# Nanobody substitutions against ribosomal protein eS24

Our target was small ribosomal subunit protein eS24 from the TACK group.

Target sequence: MMLMQYQVKVLRDVENKVLNRRELILRIHHANTRTPTRAEVRELASSMFSAPQNLIVVRSLKTITGTNVTEAHVHIYRDEKTLEEVEPKHVKIRNFGKREEEKEEGKRAEKKGRK

Starting nanobody: QVQLVETGGGLVQPGGSLRLSCTASGFTFSLASMRWVRQAPGKGLEWLSGISFYRNETTYADSVKGRFTISRDNAKNTLYLQMNSLQPDDTAVYFCAARTGRRLGFDEYLPEGEYWGQGTQVTVSS

A model of the two together, with the target as the first chain:
């Protein structure tokens, strides 16, 4: 079922009422597996916090040198409009790629529908 | 072993209400994050609402916010979706899904498998 295992601890979970987003710091222990990618962290957070991946942004991933521990700074938004207005463009690109013209790509991927 | 069974679907007129239930077995329900997803005819899967095991936080897609309410009863191993103000474009098969997990210590988790029910049909027709 799962190809790899990550142990996860929630170090911080706060609601940012000014920016209307949830801000999380996750400690991910990845012994006997590779450092997680941003996409893998979004999928993990989506599963753990029951939120769609298109509303989750990985702001930063920092692996602690010499360890199998990565700290992830994750934002979860309540709606896509707020995400588009609040997150910097370079962060959105790093997480989702270029989005303005990619609505047409969604048509080819819509059979899966899970995002 | 893991089983998710949705019930409560049916035919309803526009503006009506339905409550869906999802009864779970074969895993520790209180440590699972649960969600509802639907698939309209000829369309892909649409995520609707979720409730996390972590602090029981709820989330909603914009398309259903204010009309649908997710809840869970850990004593009965049951997830619910209350659907109000139903319209024809809410017609779909509604699925319950779970991400299971184990607690490894204070505030540490091992996410495990993902499981889906077979779905229940909801039809909204005037």
């Amino acid at each position: 079922m799962m190809l790899m295992q990550y142990q996860v601890k929630v170090l911080r979970d706060v609601e940012n009422k000014v920016l209307n987003r949830r801000e999380l710091i996750l400690r991910i222990h990845h012994a006997n597996t590779r450092t997680p990618t941003r996409a893998e962290v979004r999928e993990l957070a989506s599963s753990m916090f029951s939120a769609p991946q298109n509303l989750i942004v990985v702001r930063s991933l920092k692996t602690i040198t010499g360890t199998n521990v990565t700290e992830a700074h994750v934002h979860i938004y309540r709606d896509e409009k707020t995400l588009e207005e609040v997150e910097p463009k370079h962060v959105k690109i790093r997480n989702f790629g270029k989005r303005e013209e990619e609505k047409e790509e969604g048509k080819r991927a819509e059979k899966k529908g899970r995002k | 072993q893991v089983q998710l069974v949705e019930t409560g679907g049916g035919l309803v007129q526009p503006g009506g209400s339905l409550r869906l239930s999802c009864t779970a077995s074969g895993f520790t329900f209180s440590l699972a994050s649960m969600r509802w997803v639907r698939q309209a005819p000829g369309k892909g899967l649409e995520w609707l609402s979720g409730i996390s095991f972590y602090r029981n936080e709820t989330t909603y897609a914009d398309s259903v916010k204010g009309r649908f309410t997710i809840s869970r009863d850990n004593a009965k191993n049951t997830l619910y979706l209350q659907m109000n103000s139903l319209q024809p474009d809410d017609t779909a098969v509604y699925f319950c899904a779970a991400r299971t997990g184990r607690r490894l210590g204070f505030d540490e988790y091992l996410p495990e498998g993902e499981y889906w029910g077979q779905g229940t049909q909801v039809t909204v027709s005037s």

Every structure and outcome here was computed rather than measured, by comparing predicted interfaces.

## The binding loops

We begin in the nanobody's CDR2, numbering each chain sequentially, with glycine in place of Ser52. The starting design had no reliable position on the target, so the serine had no contacts to speak of. Predicted affinity decreased. The mutant could not be placed reliably either, which left the cause open.

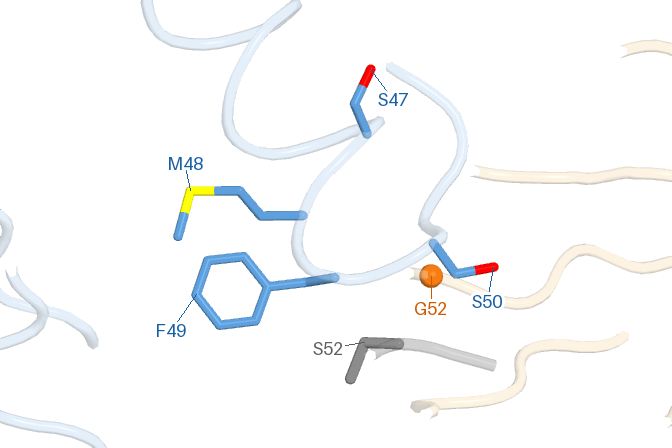
Glycine (orange) in place of Ser52 (gray), with target Ser47, Met48, Phe49 and Ser50 in blue. Here and below, any dashes link polar atoms that lie close in one sampled model; the text follows the consensus of the predictions, so the two can differ.

Over in CDR3, a mutant had alanine in place of Tyr109, whose partners were likewise unknown. Predicted binding was weaker, and the pose stayed uncertain. Perhaps the aromatic ring offered packing that a methyl group could not.

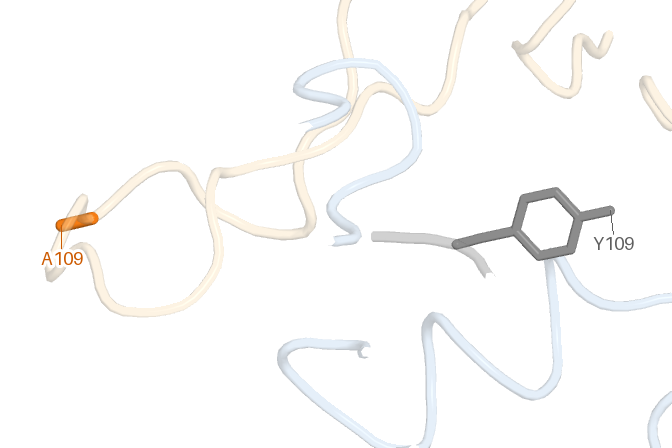
Alanine in place of Tyr109, with the old binder laid onto the new pose and no target residue close enough to draw.

What about adding a ring? Tyrosine went in place of Gly50, a CDR2 residue with no established contacts. The modelled interface deteriorated. A bulky group might have crowded the base of the loop, but there was no dependable pose to check that against.

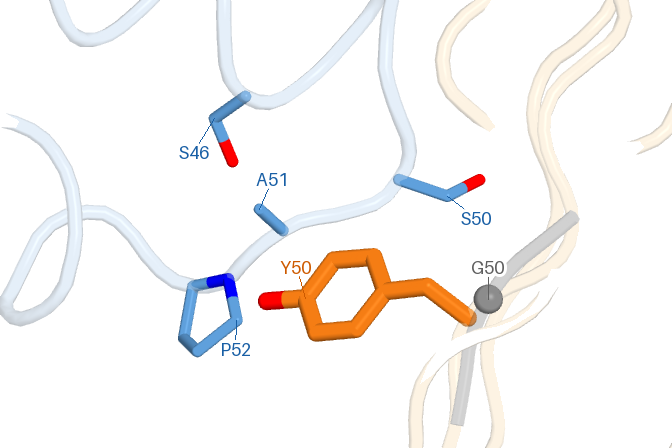
Tyrosine in place of Gly50, with target Ser46, Ser50, Ala51 and Pro52.

In CDR1 came valine in place of Ser33, again with no partners assigned. Predicted affinity decreased, and the complex remained unresolved. Valine is branched and has no hydroxyl, and either difference could have mattered.

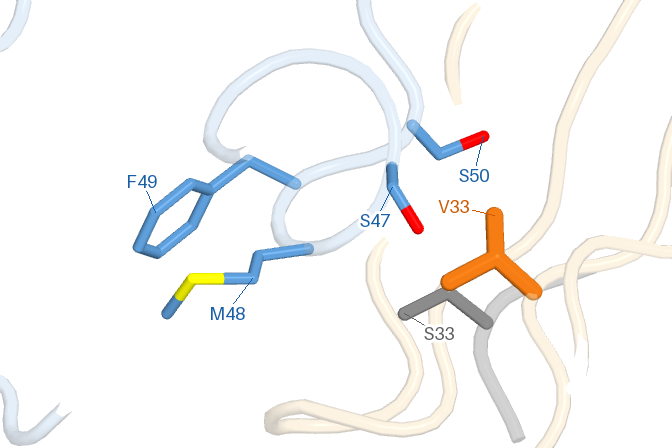
Valine in place of Ser33, beside target Ser47 through Ser50.

The same position also received a charged side chain, aspartate in place of Ser33. This too gave weaker predicted binding than the start, with no trustworthy pose. Since both a hydrophobic and an acidic replacement lost ground, we might infer a preference for something small, neutral and polar.

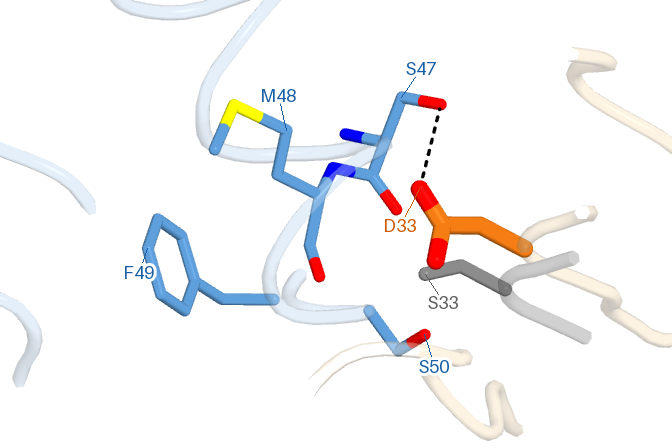
Aspartate in place of Ser33, beside target Ser47 through Ser50.

Back in CDR2, glycine in place of Arg55 removed a long, positive side chain whose contacts were undefined. The modelled interface deteriorated. With the pose still unsettled, lost charge and added flexibility were both plausible causes.

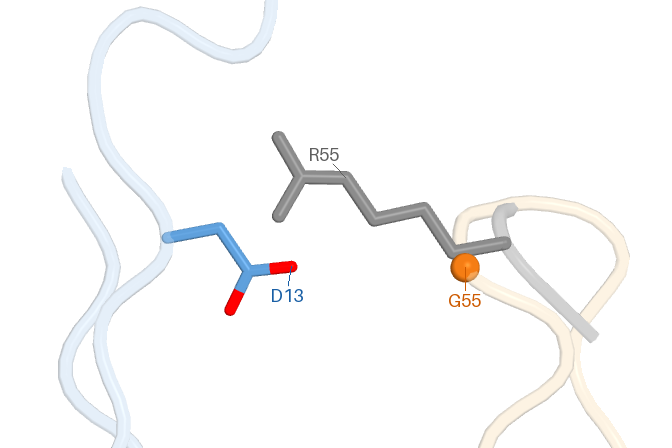
Glycine in place of Arg55, with target Asp13.

Two residues along, glutamine in place of Glu57 kept the shape and dropped the charge of another residue without known partners. Predicted affinity was about the same, and the substitution was not kept. No clear pose emerged, but the charge seemed to matter little.

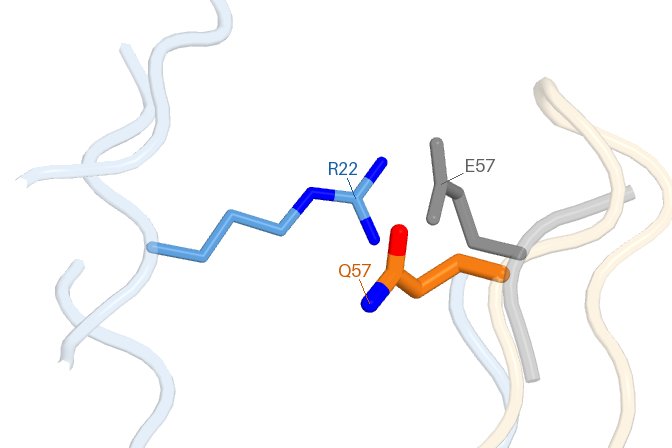
Glutamine in place of Glu57, with target Arg22.

Next, tyrosine in place of Arg55 exchanged that unplaced arginine for a large, neutral ring. Predicted binding was weaker, so the start remained the best design so far. There were still no contacts to interpret, though glycine and tyrosine together suggested that arginine's charge or reach was useful.

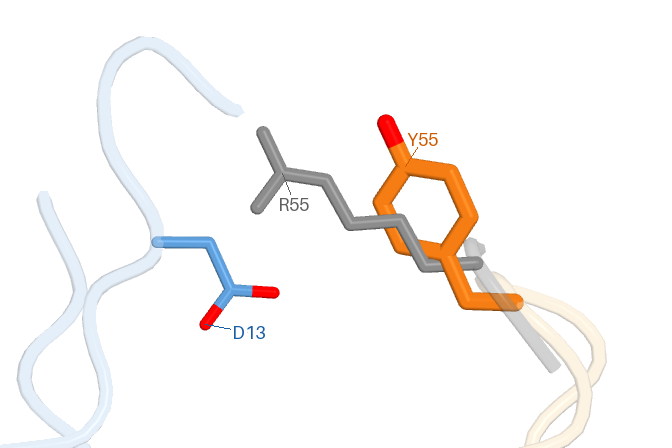
Tyrosine in place of Arg55, with target Asp13.

## CDR3 and the ends of the target chain

Now consider a charge reversal at the beginning of CDR3: aspartate in place of Arg99, which had no assignable contacts. Predicted affinity increased, and this mutant became the best design so far. The nanobody now took a definite position, with Asp99 resting against Ser47 in a target helix. A short side chain probably fitted where the long, positive arginine did not.

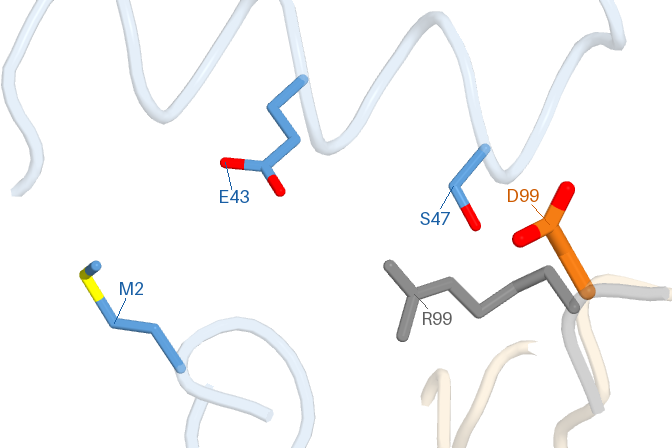
Aspartate in place of Arg99, with target Met2, Glu43 and Ser47.

Onto that design went arginine in place of Leu110. The leucine had only grazed target Met4, Tyr6 and Gln7. The modelled interface improved, and Arg110 was carried forward alongside Asp99. The arginine lay against target Gln7, while binder Asp107 gained a backbone-to-backbone hydrogen bond with target Val10. A longer side chain with a polar tip may have suited the glutamine and helped align CDR3 with that strand.

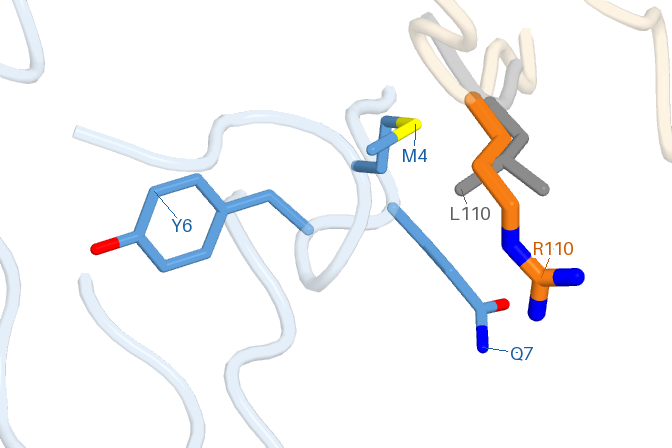
Arginine in place of Leu110, with target Met4, Tyr6 and Gln7.

Further along the binder's loop came tyrosine in place of Gly113, which had brushed target Met4. Predicted binding was far weaker than for the best design so far, and the defined pose disappeared. The loop may have needed glycine's small size or its unusual backbone freedom.

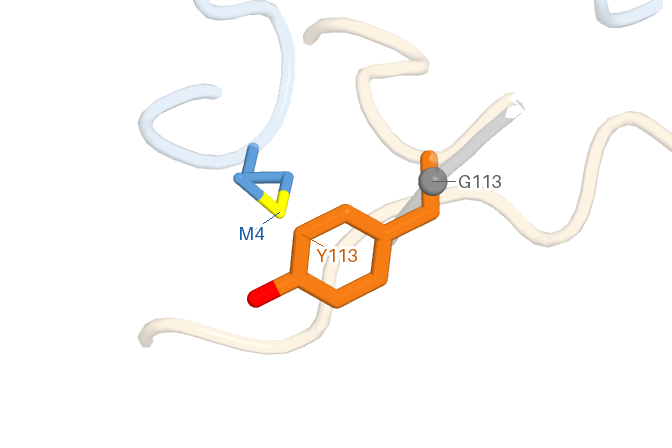
Tyrosine in place of binder Gly113, laid onto the earlier pose, with target Met4.

Next door, a mutant had isoleucine in place of Glu112, another residue in faint contact with target Met4. Predicted affinity decreased sharply, and the nanobody could no longer be placed with confidence. So light a contact hardly explained so large a loss.

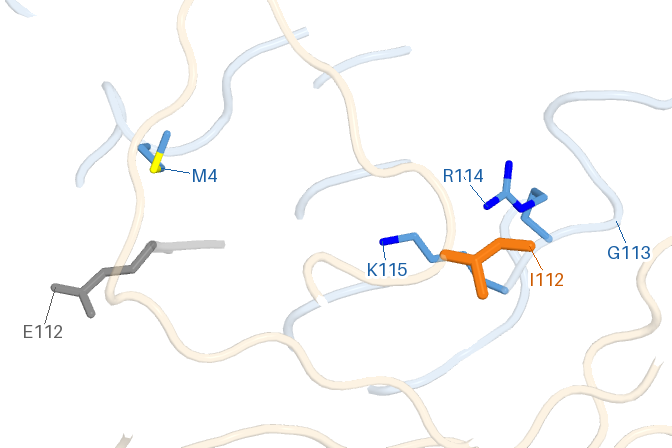
Isoleucine in place of Glu112, laid onto the earlier pose, with target Met4, Gly113, Arg114 and Lys115.

In CDR1, binder Arg35 sat close to target Lys115, one positive charge beside another. What happened with tyrosine in place of Arg35? The modelled interface deteriorated. The tyrosine just reached target Lys112, and binder Ser52 gained a hydrogen bond to the backbone of target Met48, but binder Asp107 lost its backbone bond with target Val10. Disturbing that strand pairing may have outweighed any relief from repulsion.

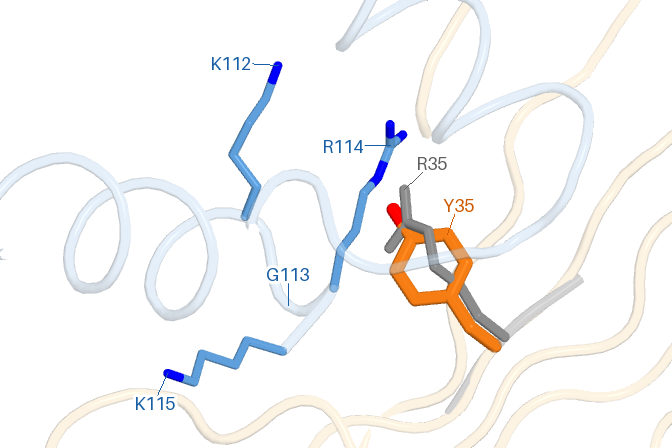
Tyrosine in place of Arg35, with target Lys112 through Lys115.

We return to CDR3 with leucine in place of Glu112, the glutamate that skimmed target Met4. Predicted binding was much weaker, and again no reliable pose remained. Leucine and isoleucine branch differently yet fared alike, which pointed toward the loss of charge or polarity as the cause.

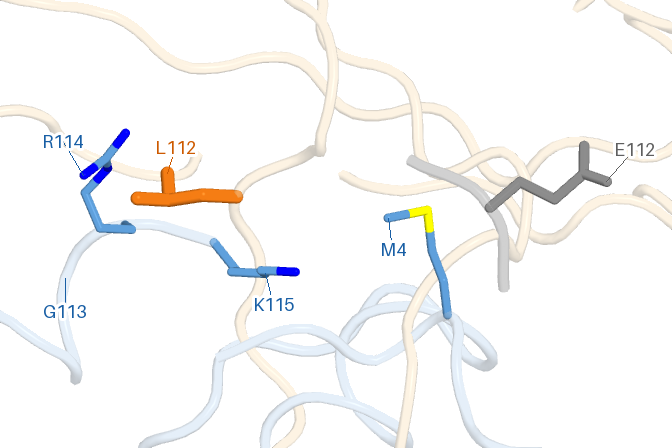
Leucine in place of Glu112, laid onto the earlier pose, with target Met4, Gly113, Arg114 and Lys115.

## CDR3 around the target's strand and helices

Then came histidine in place of Tyr109. In the best design so far, this tyrosine packed against target Met48, and its backbone hydrogen-bonded to that of target Val8. The modelled interface deteriorated severely, and the pose became uncertain. Histidine can make the same backbone bond, so the likelier problem was its smaller, more polar ring against methionine. That reading also fitted the earlier alanine mutant.

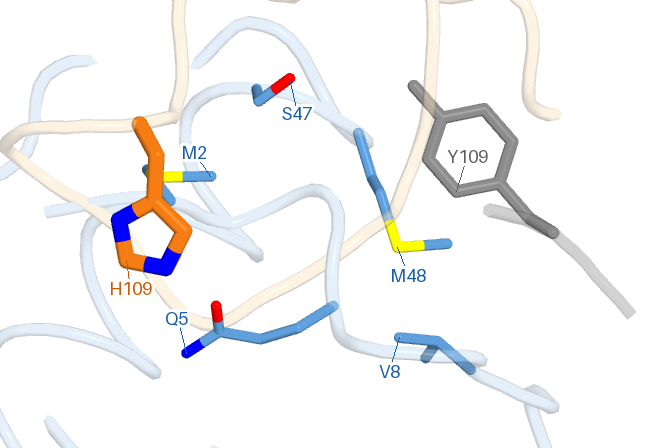
Histidine in place of Tyr109, laid onto the earlier pose, with target Met2, Gln5, Val8, Ser47 and Met48.

Another mutant put isoleucine in place of binder Gly113, at its glancing contact with target Met4. There was a large decrease in predicted affinity, with no dependable pose. An aromatic and a branched side chain had now behaved alike, consistent with a tight space or a turn that required glycine.

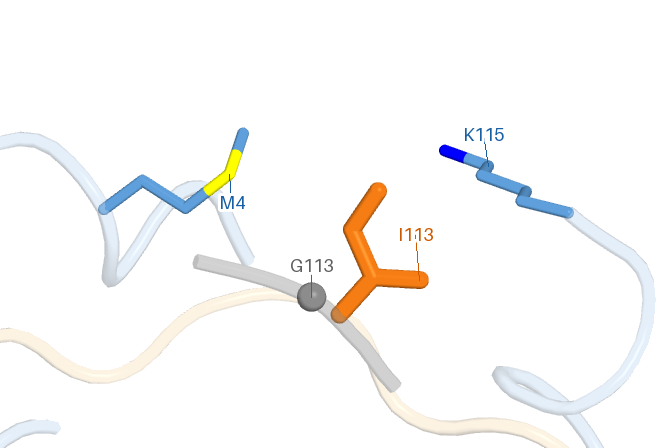
Isoleucine in place of binder Gly113, with target Met4 and Lys115.

A different CDR3 glycine had no consistent contact with the target, and here the substitution was phenylalanine in place of Gly101. Predicted binding was far stronger, making this the best design so far. The new ring settled against target Ser47 and Met48. Around it, binder Tyr54 came to pack against Met48, binder Ser52 hydrogen-bonded to that methionine's backbone, and binder Asp99 gained a hydrogen bond to target Ser47.

There were costs as well: binder Ser33 lost its bond to the backbone of target Ser47, and Arg110 stopped packing against target Gln7. Most likely the ring covered a patch of helix that glycine had left bare, and helped seat CDR2 beside it.

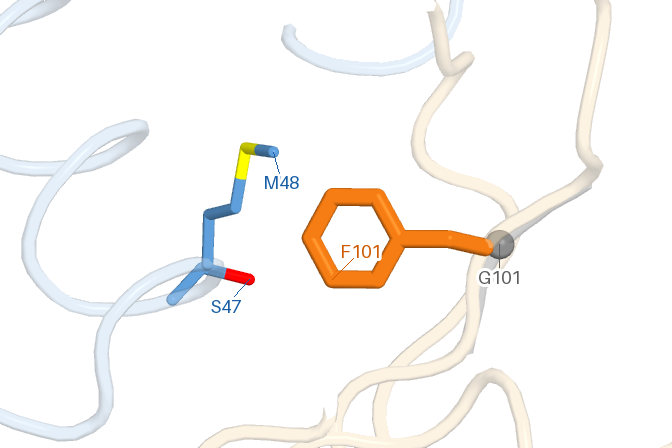
Phenylalanine in place of Gly101, with target Ser47 and Met48.

With Phe101 retained, a mutant had threonine in place of Asp99. The aspartate both touched and hydrogen-bonded to target Ser47. Predicted affinity was essentially unchanged, so aspartate stayed. Threonine kept the packing without the hydrogen bond, while the backbone of binder Met34 gained a bond to target Ser50. Negative charge thus appeared dispensable, and the earlier gain here may have come mainly from removing arginine.

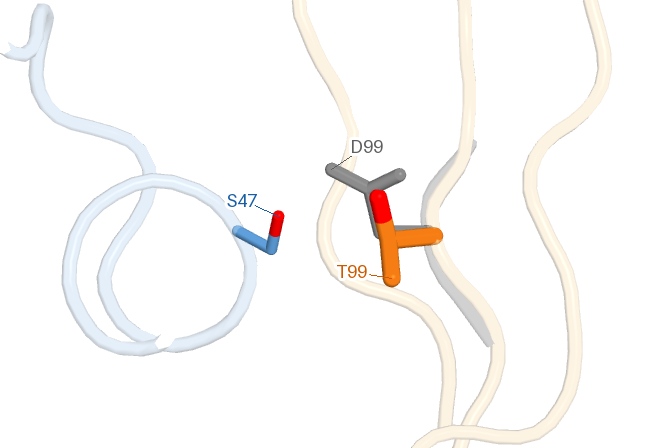
Threonine in place of Asp99, with target Ser47.

## The whole interface

The best design overall combined aspartate in place of Arg99, phenylalanine in place of Gly101 and arginine in place of Leu110. Its predicted binding was far stronger than that of the start, and its interface was modelled with confidence.

Final nanobody: QVQLVETGGGLVQPGGSLRLSCTASGFTFSLASMRWVRQAPGKGLEWLSGISFYRNETTYADSVKGRFTISRDNAKNTLYLQMNSLQPDDTAVYFCAADTFRRLGFDEYRPEGEYWGQGTQVTVSS

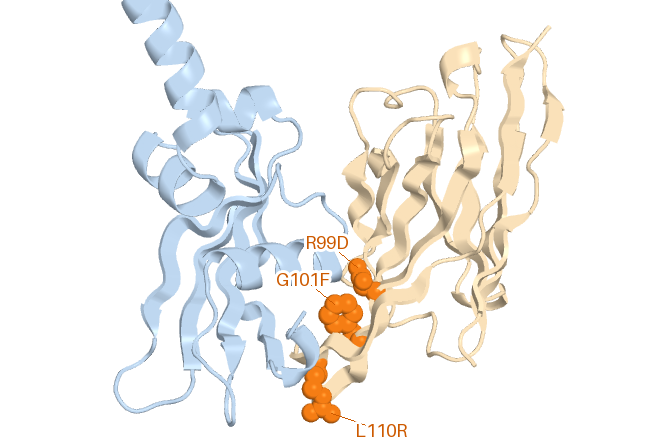
The final complex, with the target pale blue, the binder pale orange and the side chains that differ from the start as orange spheres.

So what did this target want from a binder? The predictions favored aromatic rings around its helical Met48, supplied by binder Phe53, Tyr54, Phe101 and Tyr109. Beside those rings they favored small polar residues: binder Ser33 and Ser52 bonded to the methionine's backbone, and either aspartate or threonine served at position 99, against target Ser47.

They also favored a CDR3 running along the target's strand, with binder Asp107 and Tyr109 pairing backbone to backbone with target Val10 and Val8. Binder Pro111 added hydrophobic packing against target Leu3 and Leu44. In CDR2, Arg55 formed a salt bridge with target Asp13, a plausible reason to keep it positive. Arginine was preferred to leucine at binder position 110, although its packing did not persist in the final model.

As for what to avoid, the largest predicted losses came from bulk at binder Gly113, hydrophobic replacements for Glu112 and histidine in place of Tyr109. The predictions also favored keeping binder Arg35 and Gly50 over tyrosine. An added ring helped the modelled interface only at position 101, where it lay against the target's helix.